The target is a thioredoxin family protein from Cytophagales, and the sequence shown may be a single domain of it. The site lies across a stretch of strand and the neighbouring helices and loops. The binder is an antibody Fv, with heavy and light chains each numbered sequentially. All structures and binding outcomes here come from computation, and none has been measured.

Target sequence: MKKASATQPNTALRSAQSAVLLIFFMPANLNTHPHRALLTALAESIQAQFGSHLRVLQIDEVENPDVMSSFGITETPTFVLVKQGVELWRQVGICTEKVLVSLIRQHLTDNK

Starting design: VH: QVQLQESGPGLVAPSQSLSITCTVSGFPLRYYPINWVRQPPGKGLEWLGMIASDGITEYNSALKSRLSISKDNSKSQVFLKMNSLHTDDTARYYCARQRGYGFAYWGQGTTVTVSS VL: DIVLTQSPASLSASVGETVTITCRASGNVKKLLAWYQQKQGKSPQLLVYYANSLADGVPSRFSGSGSGTQYSLKINSLQPDDFGSYYCQHQYTKPTFGGGTKLEIK

At the start, heavy CDR-H1 and CDR-H2 lie along the target strand from Arg90 to Val92, with CDR-H2 also reaching the helix that carries target Val99, Leu103 and His107. In CDR-H3, heavy Arg97 forms a salt bridge with target Glu75, and heavy Tyr101 rests against target Met26, Pro77 and Ile94. The light chain meets a second helix at target His35 and Leu38.

## Mutant 1

Swapped into the starting design, heavy p.Ile56Gln, heavy p.Arg99Lys and light p.Tyr50Phe greatly boost predicted binding. In CDR-H2, heavy residue 56 trades a nonpolar contact with target Leu103 for a hydrogen bond to target Ser102, whose hydroxyl suits an amide partner. In CDR-L2, light Phe50 lacks tyrosine's hydroxyl and touches target Pro34 as well as His35. Heavy residue 99 only grazes target Glu75 in either form, and heavy Asp54 loses its hydrogen bond to target His107. No single mutation can be credited, and all three are carried forward.

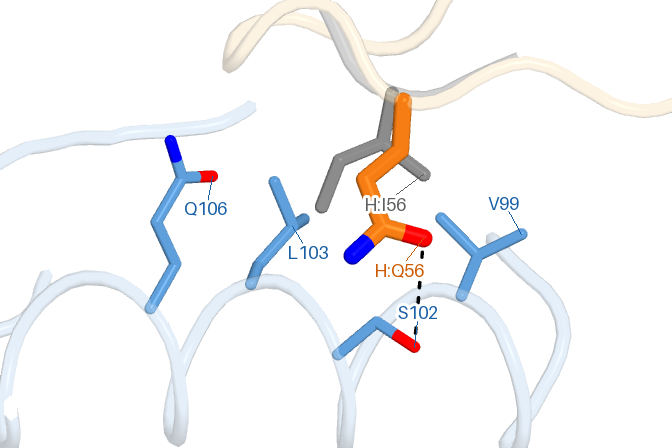
Heavy p.Ile56Gln is shown with the old side chain in gray, the new one in orange, and target Val99, Ser102, Leu103 and Gln106 in blue. The close-ups each come from a single predicted structure, whose polar contacts are dashed; some don't hold up in repeat predictions, and the text doesn't count them.

## Mutant 2

Here heavy p.Ser53Gly lowers predicted binding. This CDR-H2 serine sits against target Gln91, hydrogen bonding to it and to the backbone of target Arg90. Glycine keeps only the bond from its own backbone to target Gln91, suggesting that the small hydroxyl side chain helps fasten the loop to the strand. Serine stays.

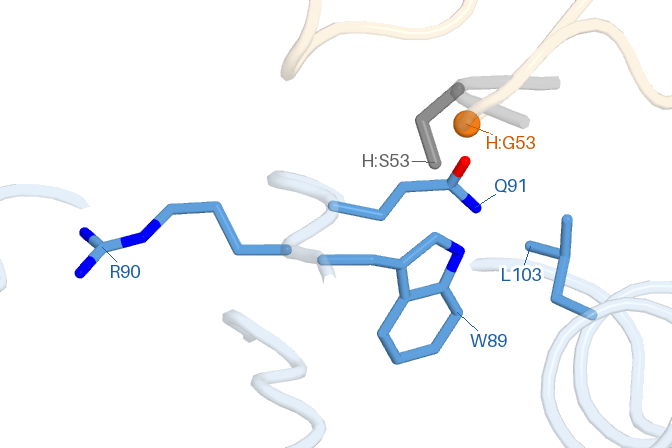
Heavy p.Ser53Gly is shown beside target Trp89, Arg90, Gln91 and Leu103.

## Mutant 3

Swap in light p.Lys94Pro and the Fv is predicted to be a stronger binder. Neither residue at this CDR-L3 position makes lasting contact with the target, so the contacts do not explain the gain. Proline restricts the backbone and might steady the loop. This mutant becomes the best design so far.

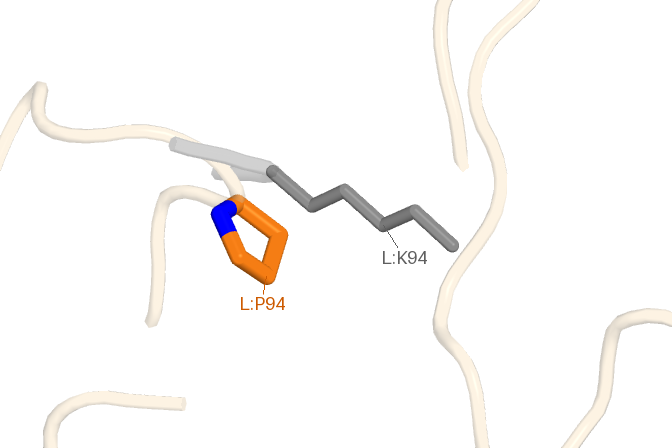
Light p.Lys94Pro is shown, with no target residue near enough to be drawn.

## Mutant 4

Under heavy p.Tyr32Ala, p.Asp54Thr and p.Arg97Lys, modelled binding is worse. Alanine gives up the contact that the CDR-H1 tyrosine makes with target Val92. Lysine keeps arginine's charge but not its salt bridge to target Glu75. Heavy Thr54 adds target Trp89 to the existing contact with Leu103. The two losses plausibly outweigh that addition, and the set is dropped.

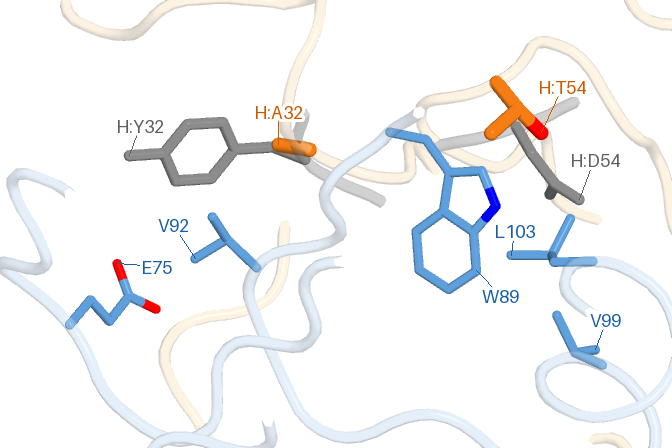
Heavy p.Asp54Thr and p.Tyr32Ala are shown with target Glu75, Trp89, Val92, Val99 and Leu103.

## Mutant 5

The prediction for heavy p.Tyr32Trp, heavy p.Gln56Tyr and light p.Phe50Tyr is a large loss in affinity. No reliable binding arrangement emerges, so the new contacts are unknown. In the best design so far, heavy Tyr32 lies against target Val92, heavy Gln56 hydrogen bonds to target Ser102 and the Val99 backbone, and light Phe50 meets target Asn31, Pro34 and His35. Each replacement is larger, making crowding a possible cause. None is kept.

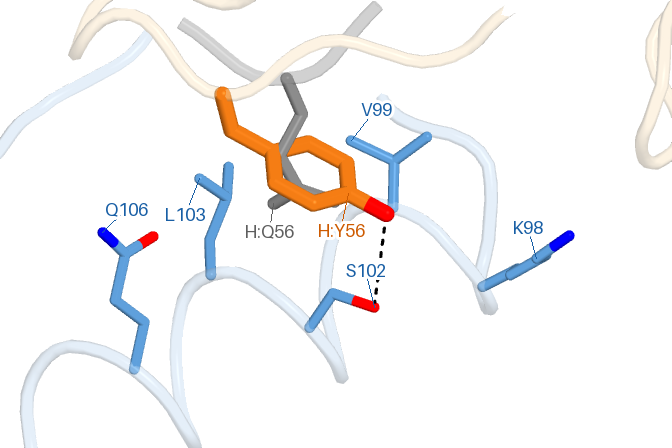
Heavy p.Gln56Tyr is shown near target Lys98, Val99, Ser102, Leu103 and Gln106.

## Mutant 6

With heavy p.Tyr101Arg, the Fv is expected to bind far more loosely. The tyrosine nestles among target Met26, His35, Pro77 and Ile94, and hydrogen bonds to that histidine. The mutant cannot be placed on the target with confidence. A flexible, charged arginine is probably a poor substitute for an aromatic ring in this largely nonpolar patch, and tyrosine is retained.

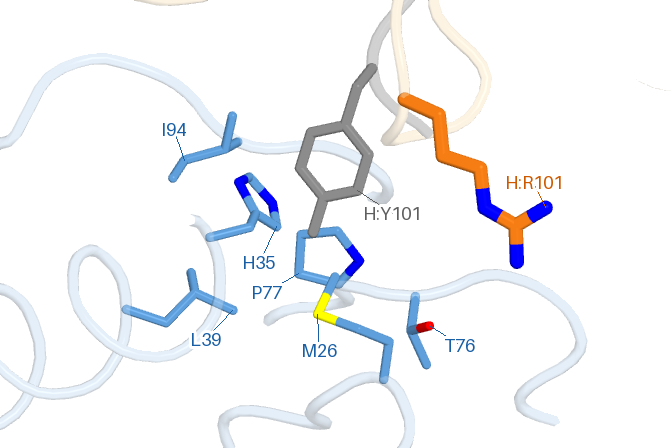
Heavy p.Tyr101Arg is shown among target Met26, His35, Leu39, Thr76, Pro77 and Ile94.

## Mutant 7

Introduced into the best design so far, which now carries light Pro94, heavy p.Ser53Gly impairs predicted binding. In this background the serine hydrogen bonds to target Trp89 as well as Gln91 and the Arg90 backbone. Glycine again preserves only its backbone bond to target Gln91. The agreement with mutant 2 supports a role for the hydroxyl, and serine remains.

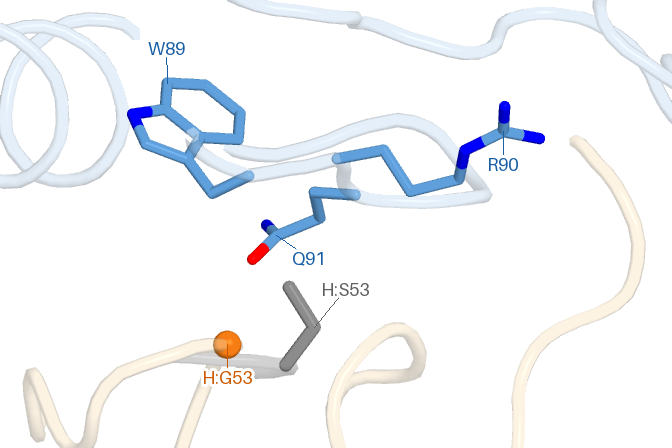
Heavy p.Ser53Gly is shown with target Trp89, Arg90 and Gln91.

## Mutant 8

Here heavy p.Gln56His, light p.Lys30Leu and light p.Asn52Gln sharply lower computed binding. Histidine still touches target Val99 but loses glutamine's hydrogen bonds to that helix. Light residue 30 contacts target Leu38 either way, while light Gln52 makes fuller contact with target Asn31. Elsewhere, heavy Glu58 gains a salt bridge to target Lys98, and light Thr93 meets target Thr96. The lost hydrogen bonds may matter more than these gains, although their effect is not isolated. The set is discarded.

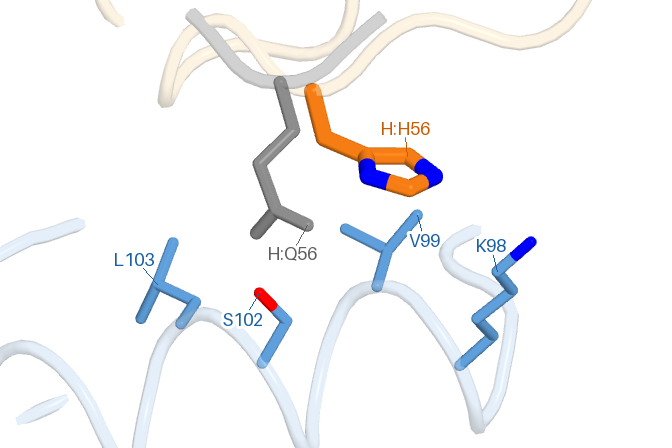
Heavy p.Gln56His is shown beside target Lys98, Val99, Ser102 and Leu103.

## Mutant 9

Swap in heavy p.Arg97Asn and the model yields a much weaker binder. Short, neutral asparagine makes no steady contact with the target, so the salt bridge to target Glu75 disappears. Heavy Tyr32 picks up a hydrogen bond to that glutamate and heavy Asp54 reaches target Trp89, but these apparently cannot compensate. As the only mutation, it points directly to the value of the arginine, which stays.

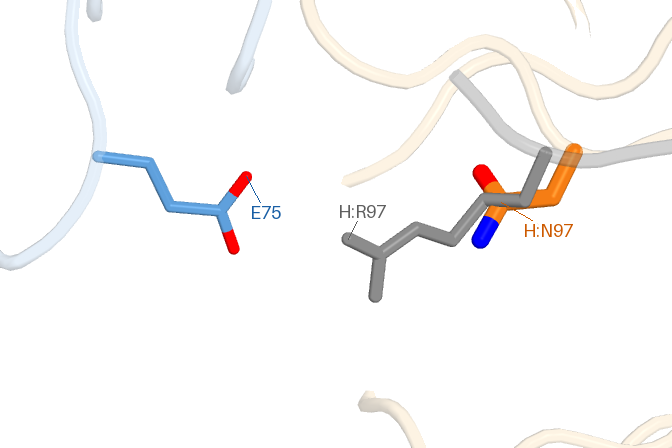
Heavy p.Arg97Asn is shown with target Glu75.

## Mutant 10

Under heavy p.Glu58Ala, predicted binding is worse. This CDR-H2 glutamate only brushes target Thr96, Lys98 and Val99, and alanine loses even that. Heavy Tyr101 also slips off target Pro77, while new contacts link heavy Tyr32 to target Glu75, light Phe50 to target Leu38 and light Thr93 to target Thr96. These mixed changes give no clear explanation, though attraction between the glutamate and target Lys98 may contribute. Glutamate is kept.

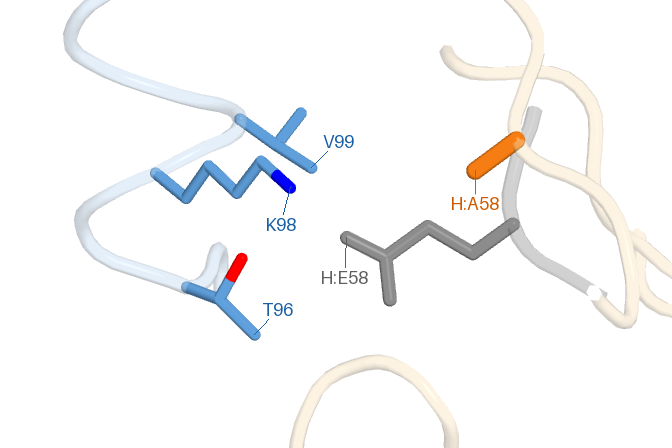
Heavy p.Glu58Ala is shown near target Thr96, Lys98 and Val99.

## Mutant 11

For heavy p.Arg97Lys, p.Gln98Met and p.Gly100Arg, all in CDR-H3, the model points to a large loss in affinity. Lysine again fails to hold the salt bridge with target Glu75. Methionine touches target Ile94 but gives up glutamine's contact with target Gly93 and its hydrogen bond to the Ile94 backbone. Heavy Arg100, replacing a glycine that skims the surface, meets target Pro77 and bonds through its backbone to target Glu75 and Ile94. The lost side-chain interactions seem to count for more, and the set is dropped.

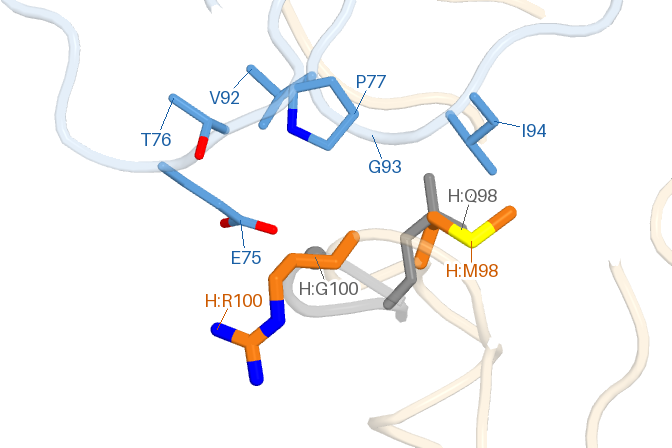
Heavy p.Gly100Arg and p.Gln98Met are shown with target Glu75, Thr76, Pro77, Val92, Gly93 and Ile94.

## Mutant 12

With heavy p.Tyr32Leu, heavy p.Arg97His and light p.Phe50Leu, the Fv is predicted to bind much more loosely. The model finds no dependable complex. The mutations remove the aromatic rings that face target Val92 and the patch around target His35, along with the arginine that pairs with target Glu75. Histidine, shorter and mostly uncharged, is unlikely to replace that salt bridge, but the effects cannot be separated. None is carried forward.

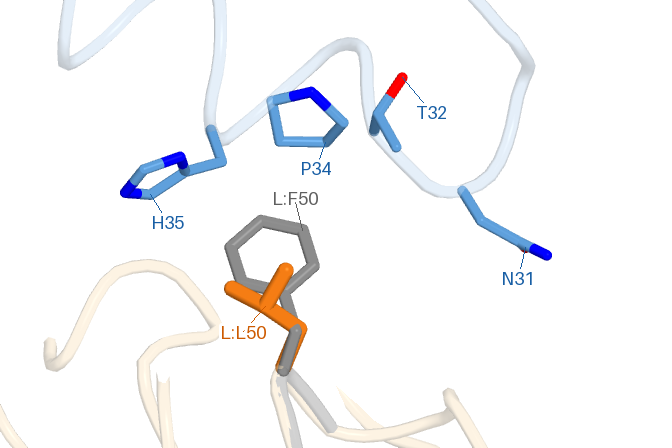
Light p.Phe50Leu, laid onto the earlier design's pose, is shown with target Asn31, Thr32, Pro34 and His35.

## Mutant 13

Swapped into the best design so far, heavy p.Arg30Tyr, heavy p.Ser53Gln and light p.Phe50Ile severely impair modelled binding. How the mutant would sit on the target is uncertain. Heavy Arg30 has only a glancing contact with target Arg90 to lose. Glutamine may be too long for serine's close fit at target Gln91, and branched isoleucine may follow target Pro34 and His35 less well than a flat ring. The set is discarded.

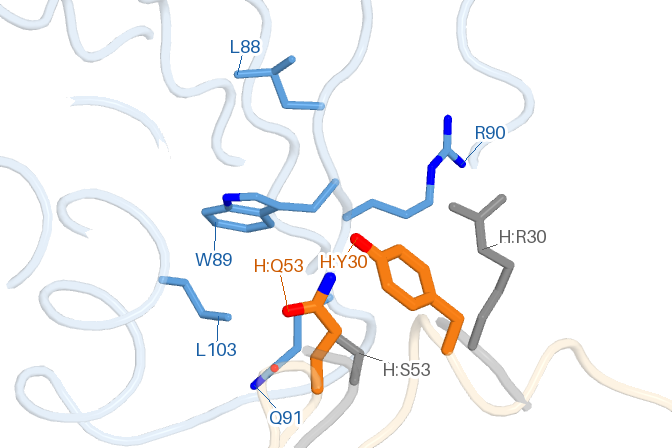
Heavy p.Ser53Gln and p.Arg30Tyr are shown with target Leu88, Trp89, Arg90, Gln91 and Leu103.

## Mutant 14

Here heavy p.Asp54Trp, heavy p.Gly100Lys and light p.Phe50Leu lower expected binding. Tryptophan spreads beyond target Leu103 onto Trp89, Gln91 and Val99. Heavy Lys100, like the glycine before it, only skims the target loops. Light Leu50 keeps target His35 but loses Asn31 and Pro34. Broader contact at one position thus does not guarantee a better design, though the tryptophan itself may not be at fault. None is kept.

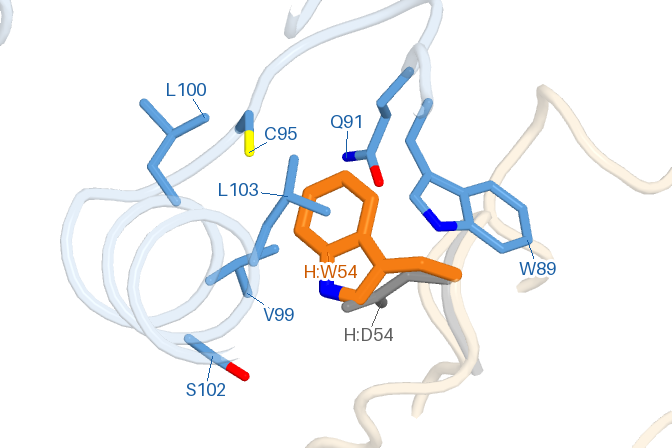
Heavy p.Asp54Trp is shown among target Trp89, Gln91, Val99, Ser102 and Leu103.

## Mutant 15

Swap in heavy p.Tyr32Leu, heavy p.Ala52Asp and light p.Ser53Gly, and the Fv ends up a far weaker predicted binder. Leucine preserves the contact with target Val92, and light Gly53 gives up only a faint one with target Asn31. Heavy Phe27, heavy Asp54 and light Tyr49 even gain contacts, so the pattern does not readily explain the loss. One possibility is that heavy Asp52 puts an unpaired charge near nonpolar target Val99 and Leu103. The set is dropped.

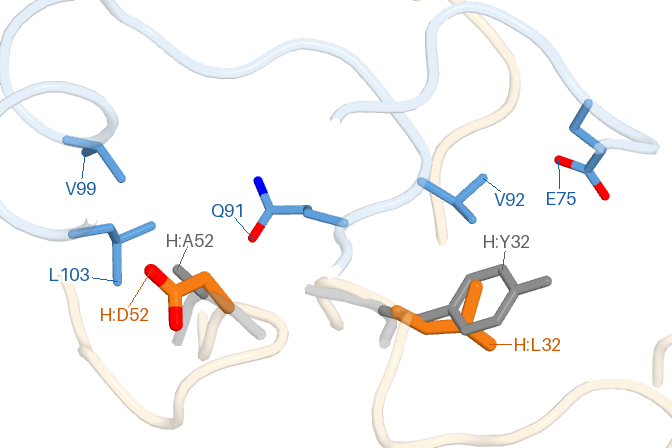
Heavy p.Ala52Asp and p.Tyr32Leu are shown with target Glu75, Gln91, Val92, Val99 and Leu103.

## Mutant 16

Under heavy p.Asp54Gln, computed binding is better. The longer, neutral side chain keeps target Leu103 and also lies against target Trp89, a largely nonpolar surface that probably accepts an amide more easily than a carboxylate. Heavy Tyr32 gains a hydrogen bond to target Glu75, while heavy Gln56 still touches target Ser102 but no longer hydrogen bonds to it. The mutation is carried forward.

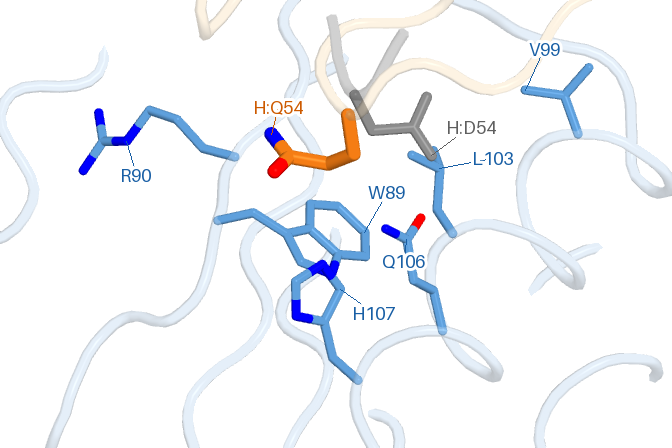
Heavy p.Asp54Gln is shown with target Trp89, Arg90, Val99, Leu103, Gln106 and His107.

## What the predictions favor

Mutant 16 is the best design overall, with a confidently modelled interface and far better predicted binding than the start. It carries heavy p.Asp54Gln, p.Ile56Gln and p.Arg99Lys, and light p.Tyr50Phe and p.Lys94Pro.

Final design: VH: QVQLQESGPGLVAPSQSLSITCTVSGFPLRYYPINWVRQPPGKGLEWLGMIASQGQTEYNSALKSRLSISKDNSKSQVFLKMNSLHTDDTARYYCARQKGYGFAYWGQGTTVTVSS VL: DIVLTQSPASLSASVGETVTITCRASGNVKKLLAWYQQKQGKSPQLLVYFANSLADGVPSRFSGSGSGTQYSLKINSLQPDDFGSYYCQHQYTPPTFGGGTKLEIK

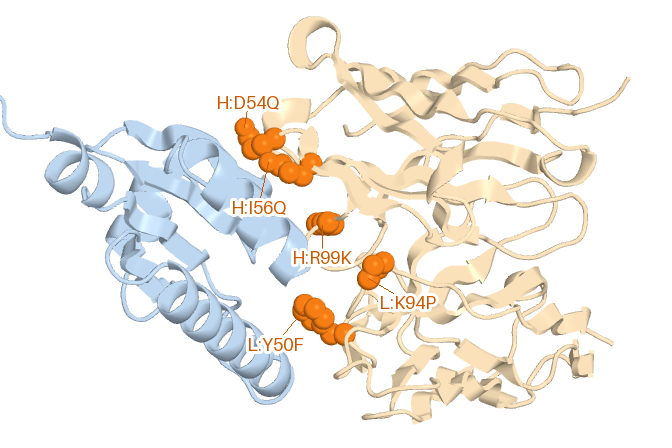
The whole final complex is shown with the target in pale blue, the binder in pale orange and the side chains that differ from the start as orange spheres.

The single mutations give the firmest guidance. The predictions favor heavy Arg97 for its salt bridge to target Glu75, a small hydroxyl at heavy Ser53 against the target strand, and a neutral amide at heavy Gln54 beside target Trp89 and Leu103. They prefer tyrosine to arginine at heavy 101, although its contacts are not steady in the final model. Heavy Glu58 and light Pro94 are also favored, for less evident reasons.

Support is less direct for residues changed only in groups. Heavy Tyr32 and light Phe50 supply rings against target Val92 and His35, heavy Gln98 bonds to the target Ile94 backbone, and heavy Gln56 offers an amide to the helix, finally bonding to target Gln106.

The predictions argue against shortening or neutralizing heavy Arg97, stripping the side chain from heavy Ser53, or placing charge in the nonpolar patch around target Pro77 and Ile94. They also discourage trading well-placed hydrogen bonds and salt bridges for extra contact alone.